Engineer: The target is a UPF0033 domain-containing protein from Rhodospirillales: MTFVKTKLMIERMEPGKVLEVRLCGAEPLENVPRSIVEMGHRIVSCTAEVPNGAADASHVLVIEKSR

The starting nanobody, numbered sequentially along its chain, is: QVQLVETGGGLVQAGGSLRLSCAASGNTSSIIIMGWYRQAPGKQRELVAAIFSDGFPAYADSVQGRFTISRDNAKNAVYLQMNSLTPEDTAVYFCNADVGDGGRYRVDDDYWGQGTQVTVSS

A model of the two together, with the target as the first chain:
């Protein structure tokens, strides 16, 4: 589900703009960044919101639209 | 917090029409996208239609031309007009809202309704 929403936002963005998406859970944290790269966009960062938290805790994914 | 309430589901014969409604309440000023997803038995939940806060719509290929999403800003509601229904449209339809800051390209959380059953008989 999270990838579908991320895709909706990116499709309307201008190239070079940056999107921030909050992800939580092991499945989205693995699958969303991989799918974004497959679309041809760049992952700027993926950072846990709470340092030293669980590996599947909330992260902020920062994506740059390439084109 | 955002609460979503769906109405309008039911049983309809193939070729018929239904109109789904979703009313949002709570912190609705943070909503940037509202939409409809559906899940048929044994299948993954899929996007049907979405509408951005500025009224721009998006549709799944399978419903393009048959379904229309619209919004009523005064009521914080979205509607899905479903025409030319077929048995393949049978599913539970879920309202969804994404919150964040569209001007800063940020998506924080989402919220879901409990779903409404749509059944299309042949």
């Amino acid at each position: 589900m999270t990838f579908v929403k991320t895709k909706l936002m990116i499709e309307r963005m201008e190239p070079g703009k940056v999107l921030e998406v909050r992800l939580c859970g092991a499945e989205p944290l693995e699958n969303v960044p991989r799918s974004i790269v497959e679309m041809g966009h760049r992952i700027v960062s993926c950072t846990a919101e709470v340092p030293n938290g669980a590996a599947d805790a909330s992260h902020v994914l920062v994506i740059e639209k390439s084109r | 917090q955002v609460q979503l309430v769906e109405t309008g589901g039911g049983l309809v014969q193939a070729g018929g029409s239904l109109r789904l409604s979703c009313a949002a309440s709570g912190n609705t000023s943070s909503i940037i996208i509202m939409g409809w997803y559906r899940q048929a038995p044994g299948k993954q939940r899929e996007l049907v239609a979405a509408i951005f806060s500025d009224g721009f719509p998006a549709y799944a290929d399978s419903v393009q031309g048959r379904f229309t999403i619209s919004r009523d800003n005064a009521k914080n509601a979205v509607y899905l007009q479903m025409n030319s229904l077929t048995p393949e449209d049978t599913a539970v339809y879920f309202c969804n809202a994404d919150v964040g800051d569209g001007g800063r390209y940020r998506v924080d959380d989402d919220y879901w309704g409990q779903g409404t059953q749509v059944t299309v008989s042949s």

Analyst: Every structure and binding outcome here comes from computation, not measurement.

Engineer: The first trial is I32L in CDR1, where isoleucine just grazes the target's Met9. What happens?

Analyst: Predicted binding is reduced, so the starting design remains the reference. The complex has no reliable placement, and so light a contact doesn't explain the loss.

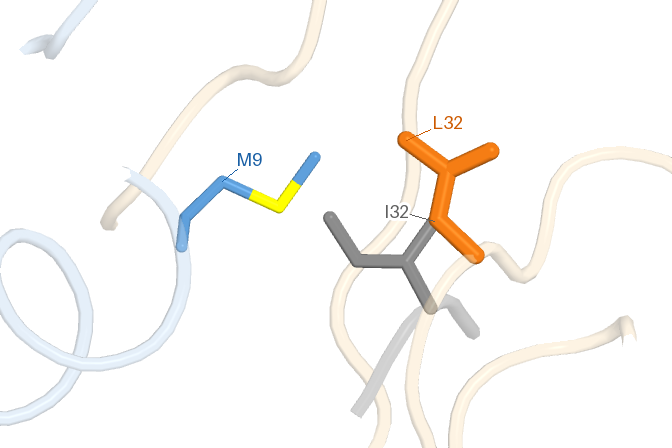
I32L near the target's Met9, with the old side chain gray, the new one orange and target residues blue. Here and below, any dashes link polar atoms that lie close in one sampled model; only those that persist from model to model count as bonds in the text.

Engineer: What about F52L with D54R in CDR2? Phe52 lies against the target's helical Leu8 and Arg12, and Asp54 forms a salt bridge with Arg12.

Analyst: The pair is predicted to be tolerated, without displacing the reference. Leucine keeps both contacts and adds Met9, while arginine hydrogen-bonds to Arg12's backbone. These may offset the lost salt bridge.

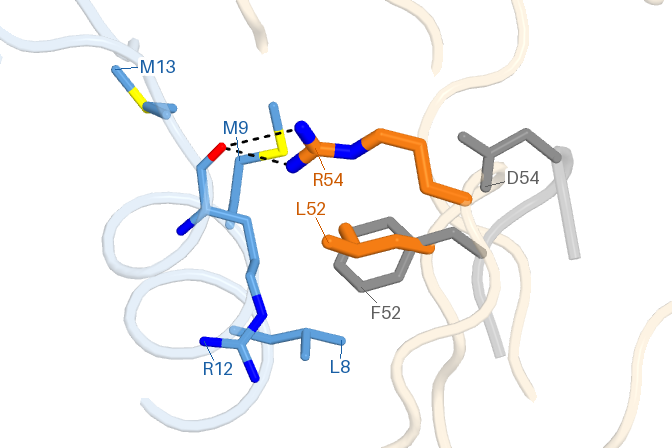
F52L and D54R with target Leu8, Met9, Arg12 and Met13.

Engineer: Next come Y105N and D110E in CDR3. Tyr105 touches the target's Met13, Lys17 and Leu19 and pairs backbones with Glu20. Asp110 bridges to target Lys5.

Analyst: The predicted effect is positive, and this becomes the reference. Asn105 keeps all but the Lys17 contact, while Glu110 has no steady partner. The contacts don't explain the gain, and neither mutation can be credited alone.

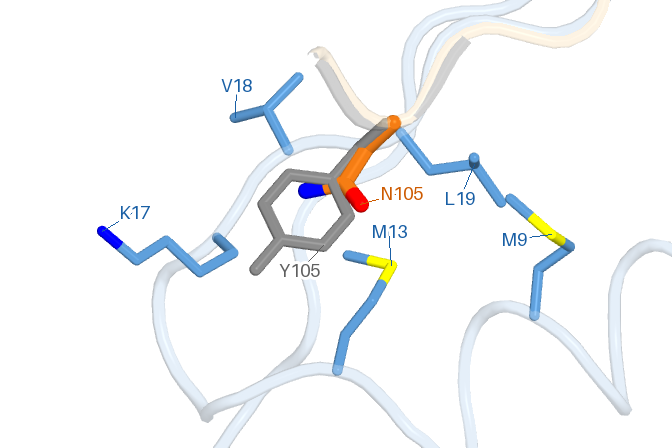
Y105N with target Met9, Met13, Lys17, Val18 and Leu19.

Engineer: And N105T, replacing the asparagine that touches target Met13 and Leu19?

Analyst: This design is predicted to bind more weakly and is dropped. Threonine keeps Leu19 and the backbone pairing but loses Met13. Branching close to the backbone may fit poorly here.

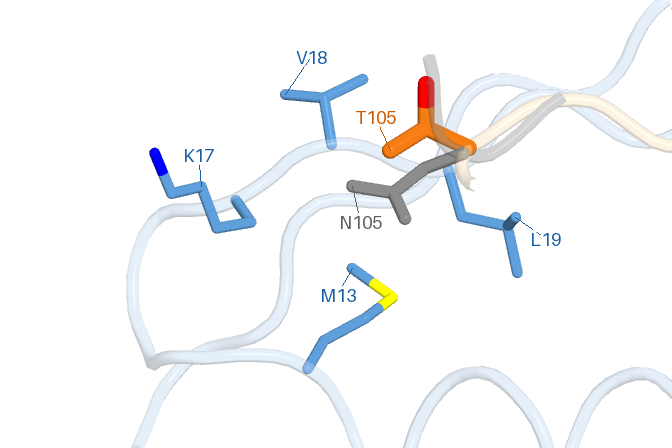
N105T with target Met13, Lys17, Val18 and Leu19.

Engineer: What does V107M do? This CDR3 valine touches the target's Met9 and makes backbone hydrogen bonds with Glu20 and Arg22.

Analyst: Predicted binding is improved, giving a new reference. Methionine retains those interactions and reaches Lys5 and Val21, probably filling the space between the target's helix and strand better. The binder's Arg106 also gains a salt bridge to Glu20.

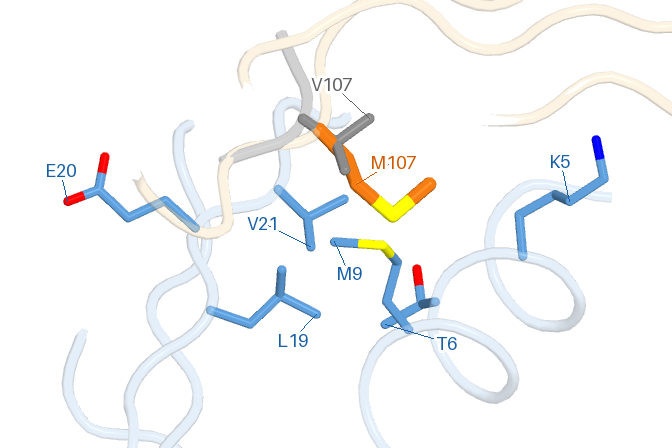
V107M with target Lys5, Thr6, Met9, Leu19, Glu20 and Val21.

Engineer: How about F52Y? Phenylalanine now covers the target's Leu8, Met9 and Arg12.

Analyst: The predicted effect is strongly negative, so Phe52 stays. Tyrosine hydrogen-bonds to Leu8's backbone but loses Met9, and the binder's Asp109 loses its bridge to Arg22. Accommodating the hydroxyl may shift the whole interface.

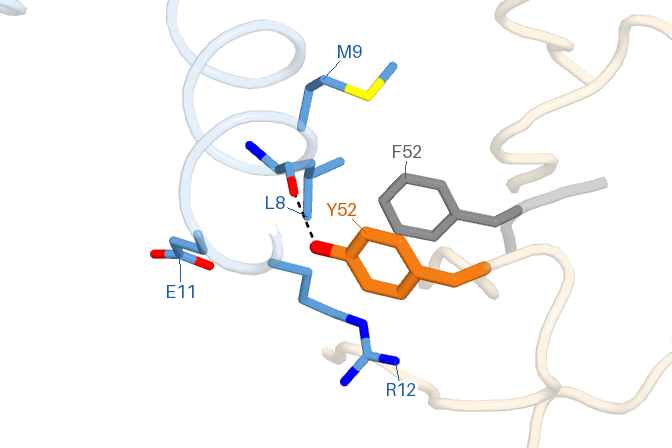
F52Y with target Leu8, Met9, Glu11 and Arg12.

Engineer: Now N105I with E110S. In this reference, Asn105 also hydrogen-bonds to target Val18's backbone, and Glu110 brushes Met1 and Thr2.

Analyst: Predicted binding is sharply reduced, with no dependable binding geometry, and both are discarded. Isoleucine branches like threonine and cannot make that side-chain hydrogen bond, though the serine may contribute too.

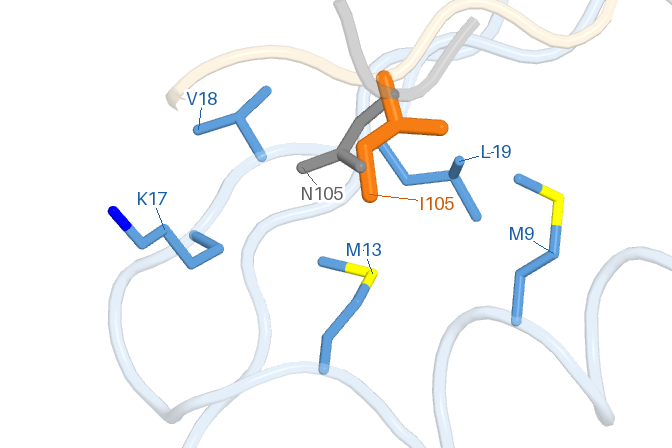
N105I with target Met9, Met13, Lys17, Val18 and Leu19.

Engineer: What about F56Y, where a CDR2 ring rests against the target's Arg12?

Analyst: Predicted binding is essentially unchanged, and the reference stands. Tyrosine makes the same contact, suggesting that either ring suits the arginine and the hydroxyl has room.

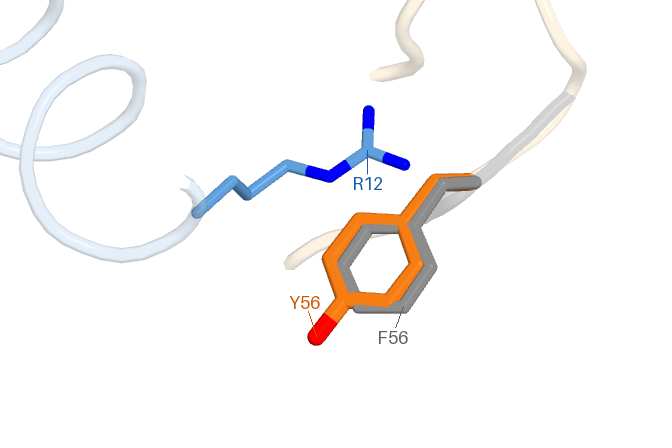
F56Y beside target Arg12.

Engineer: G35N adds a side chain in CDR1, where glycine has no stable target contact. Its effect?

Analyst: It is predicted to be damaging, so glycine stays. Asparagine only skims the target's Lys5 and Leu8, while the binder's Ile33 loses Lys5 and Trp112 loses Met1. The added bulk may crowd the interface.

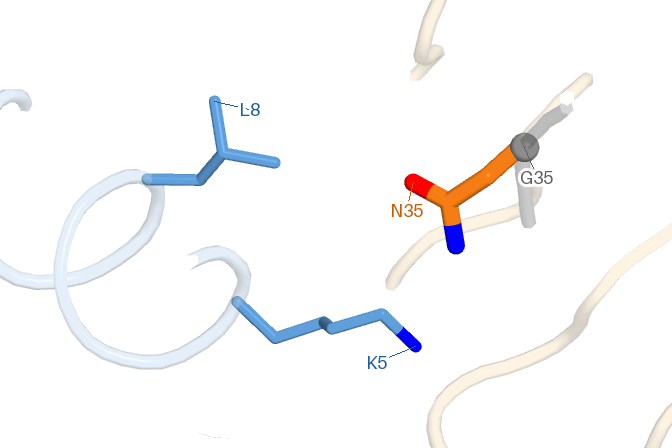
G35N with target Lys5 and Leu8.

Engineer: And I33Q? This CDR1 isoleucine sits against the target's Lys5 and Met9.

Analyst: The design is predicted to bind much more weakly and is set aside. Glutamine loses Met9 and only brushes Lys5 and Leu8. A polar amide probably suits methionine and lysine's hydrocarbon stem poorly.

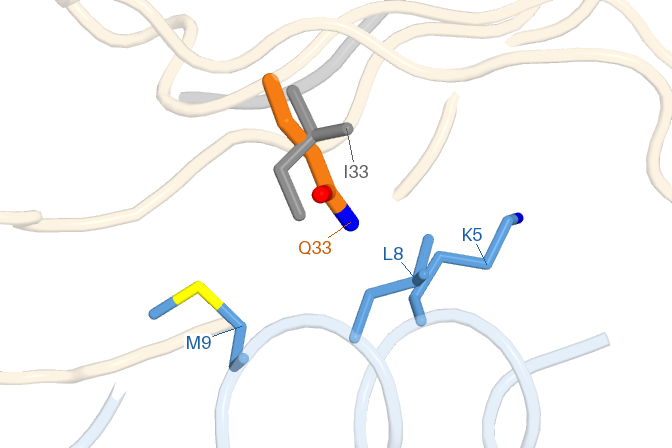
I33Q with target Lys5, Leu8 and Met9.

Engineer: Suppose G35F accompanies F52Y. Gly35 has no steady partner, and Phe52 meets target Leu8, Met9 and Arg12.

Analyst: Together they are predicted to be very damaging, and the reference holds. No trustworthy arrangement emerges. F52Y already carries a large predicted penalty alone, so the share due to Phe35 is unclear.

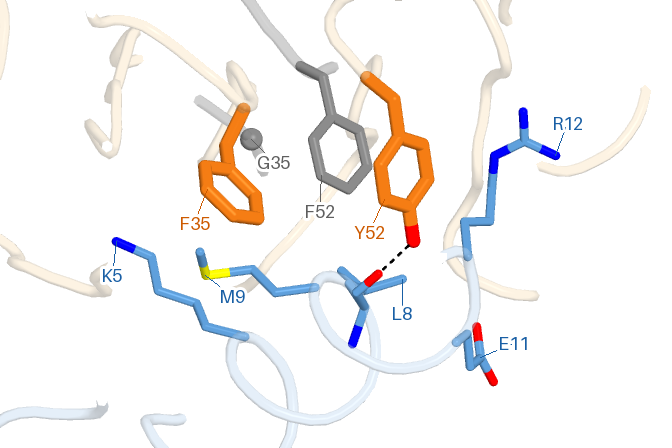
G35F and F52Y with target Lys5, Leu8, Met9, Glu11 and Arg12.

Engineer: Next is I33F with R104L. Ile33 contacts target Lys5 and Met9, while Arg104 in CDR3 has no consistent partner.

Analyst: Predicted binding is greatly reduced, so neither is kept. Phe33 retains both contacts, Leu104 grazes Met9 and Leu19, and the binder's Asn105 loses its bond to Val18. The ring may be too bulky, or Leu104 may disturb the loop.

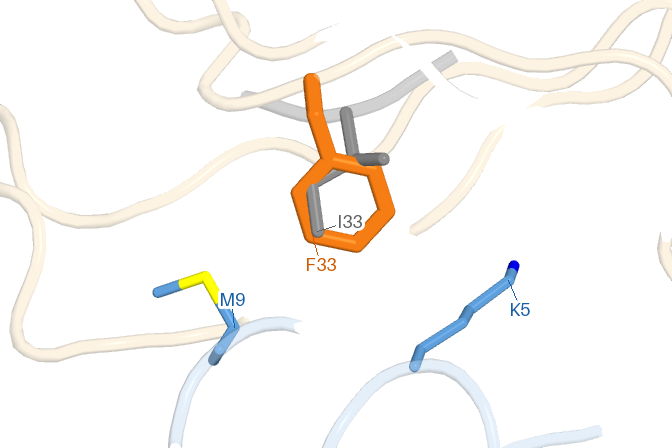
I33F with target Lys5 and Met9.

Engineer: What does E110Y do, given the glutamate's faint contact with target Met1 and Thr2?

Analyst: Its predicted effect is negative, and Glu110 remains. Tyrosine only skims Thr2 and Lys5, while the binder's Arg106 loses its Glu20 bridge and Val60 contact. The ring may unsettle CDR3, and it removes a negative charge near Lys5.

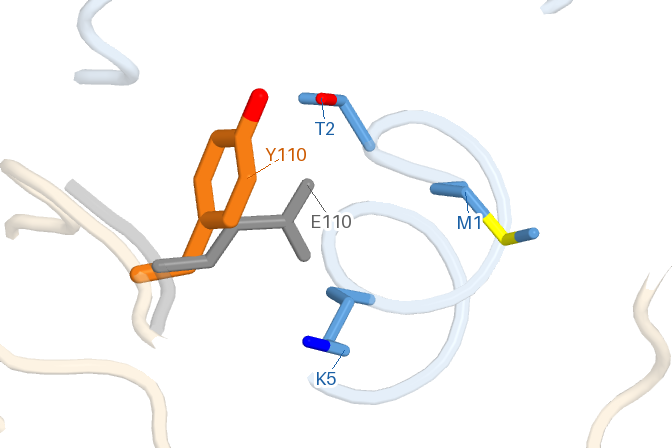
E110Y with target Met1, Thr2 and Lys5.

Engineer: Then R106A with D109Y, both in CDR3? Arg106 bridges to target Glu20 and Glu49 and touches Val60, though it lies near the like-charged Arg22. Asp109 bridges to Arg22.

Analyst: This pair is predicted to bind far more weakly and is dropped. The binder's position becomes uncertain. Losing complementary charges is a plausible cause, but the two effects can't be separated.

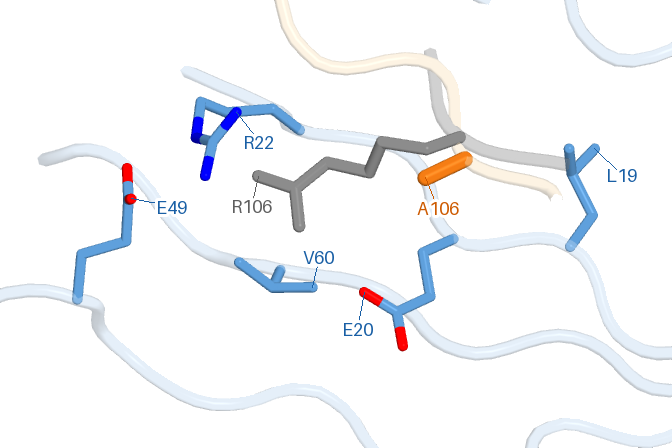
R106A with target Leu19, Glu20, Arg22, Glu49 and Val60.

Engineer: How about F52L with R106L? Phe52 covers the target's Leu8, Met9 and Arg12, and Arg106 engages Glu20, Glu49 and Val60.

Analyst: The predicted effect is heavily negative, with no settled complex, so the reference stays. Leu52 appears tolerated in the earlier pairing, which casts suspicion on losing Arg106, although the backgrounds differ.

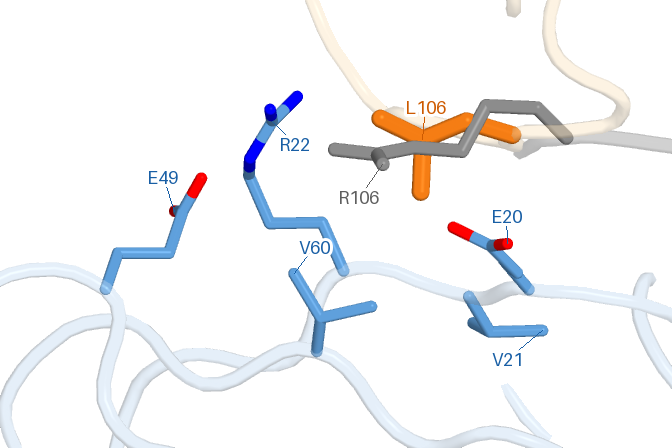
R106L with target Glu20, Val21, Arg22, Glu49 and Val60.

Engineer: Now I33L with N96S. Ile33 touches target Lys5 and Met9, and Asn96 in CDR3 hydrogen-bonds to Lys5.

Analyst: The combination is predicted to be advantageous and becomes the reference. Leu33 keeps only Lys5, and Ser96 preserves the hydrogen bond. The binder's Met107 trades Met9 for Thr6, and Glu110 bridges to Lys5, although that bridge also appears in poorer designs. The fit around Lys5 may improve, but neither mutation is isolated.

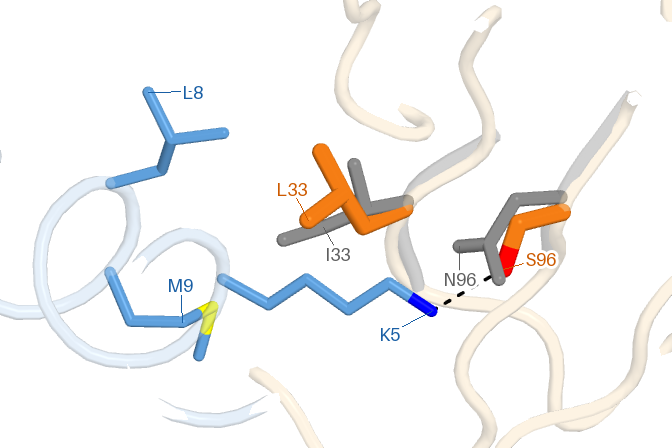
I33L and N96S with target Lys5, Leu8 and Met9.

Engineer: And A58V with D108E? Ala58 in CDR2 grazes target Leu8, and Asp108 in CDR3 lies against Arg22.

Analyst: Predicted binding is about the same, so the reference is retained. Valine meets Leu8 more fully, glutamate keeps Arg22, and the binder's Met107 regains Met9. Both positions seem to have room for slightly larger side chains.

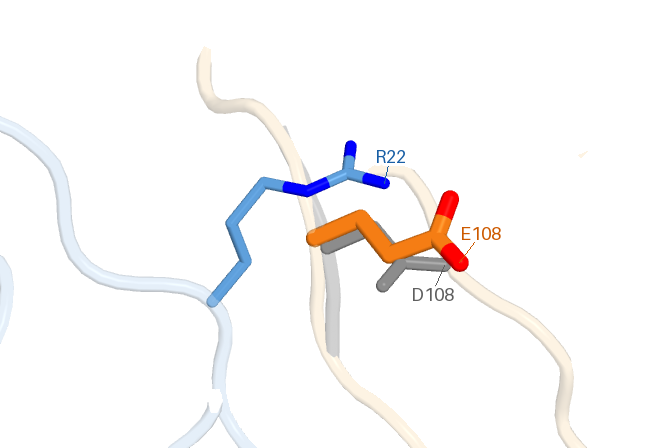
D108E beside target Arg22.

Engineer: Which design comes out best overall?

Analyst: The one carrying I33L, N96S, Y105N, V107M and D110E. It is predicted to bind much more tightly than the start, with moderate confidence in the modelled interface.

Its sequence is: QVQLVETGGGLVQAGGSLRLSCAASGNTSSIILMGWYRQAPGKQRELVAAIFSDGFPAYADSVQGRFTISRDNAKNAVYLQMNSLTPEDTAVYFCSADVGDGGRNRMDDEYWGQGTQVTVSS

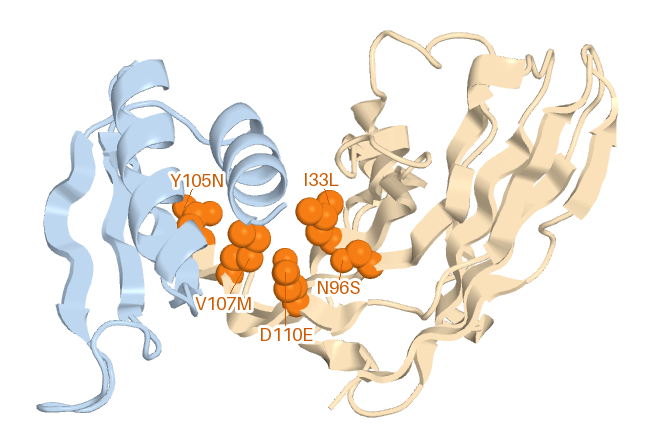
The final complex, with the target pale blue, the binder pale orange and side chains that differ from the start as orange spheres.

Engineer: So what does this target want from a binder?

Analyst: The predictions favor nonpolar cover along its helix, with the binder's Leu47 and Phe52 against Leu8, Ile32 beside Met9 and an aliphatic residue at 33 against Lys5. Framework residues Tyr37, Arg45 and Trp112 surround the target's Met1. Target Arg12 accepts either phenylalanine or tyrosine at 56, and its bridge to Asp54 seems replaceable.

Along the target's strand, they favor CDR3 backbone pairing with Glu20 and Arg22, asparagine at 105, and a long, flexible methionine at 107 reaching Val21. Complementary charge surrounds this: the binder's Arg106 meets Glu20, Asp109 meets Arg22, and Asp98 and Glu110 join Ser96 around Lys5.

They disfavor leucine at 32, glutamine at 33, enlarging Gly35, a hydroxyl on the ring at 52, branching near the backbone at 105 and tyrosine at 110. Replacing Arg106 also looks costly, though that evidence comes only from paired mutations.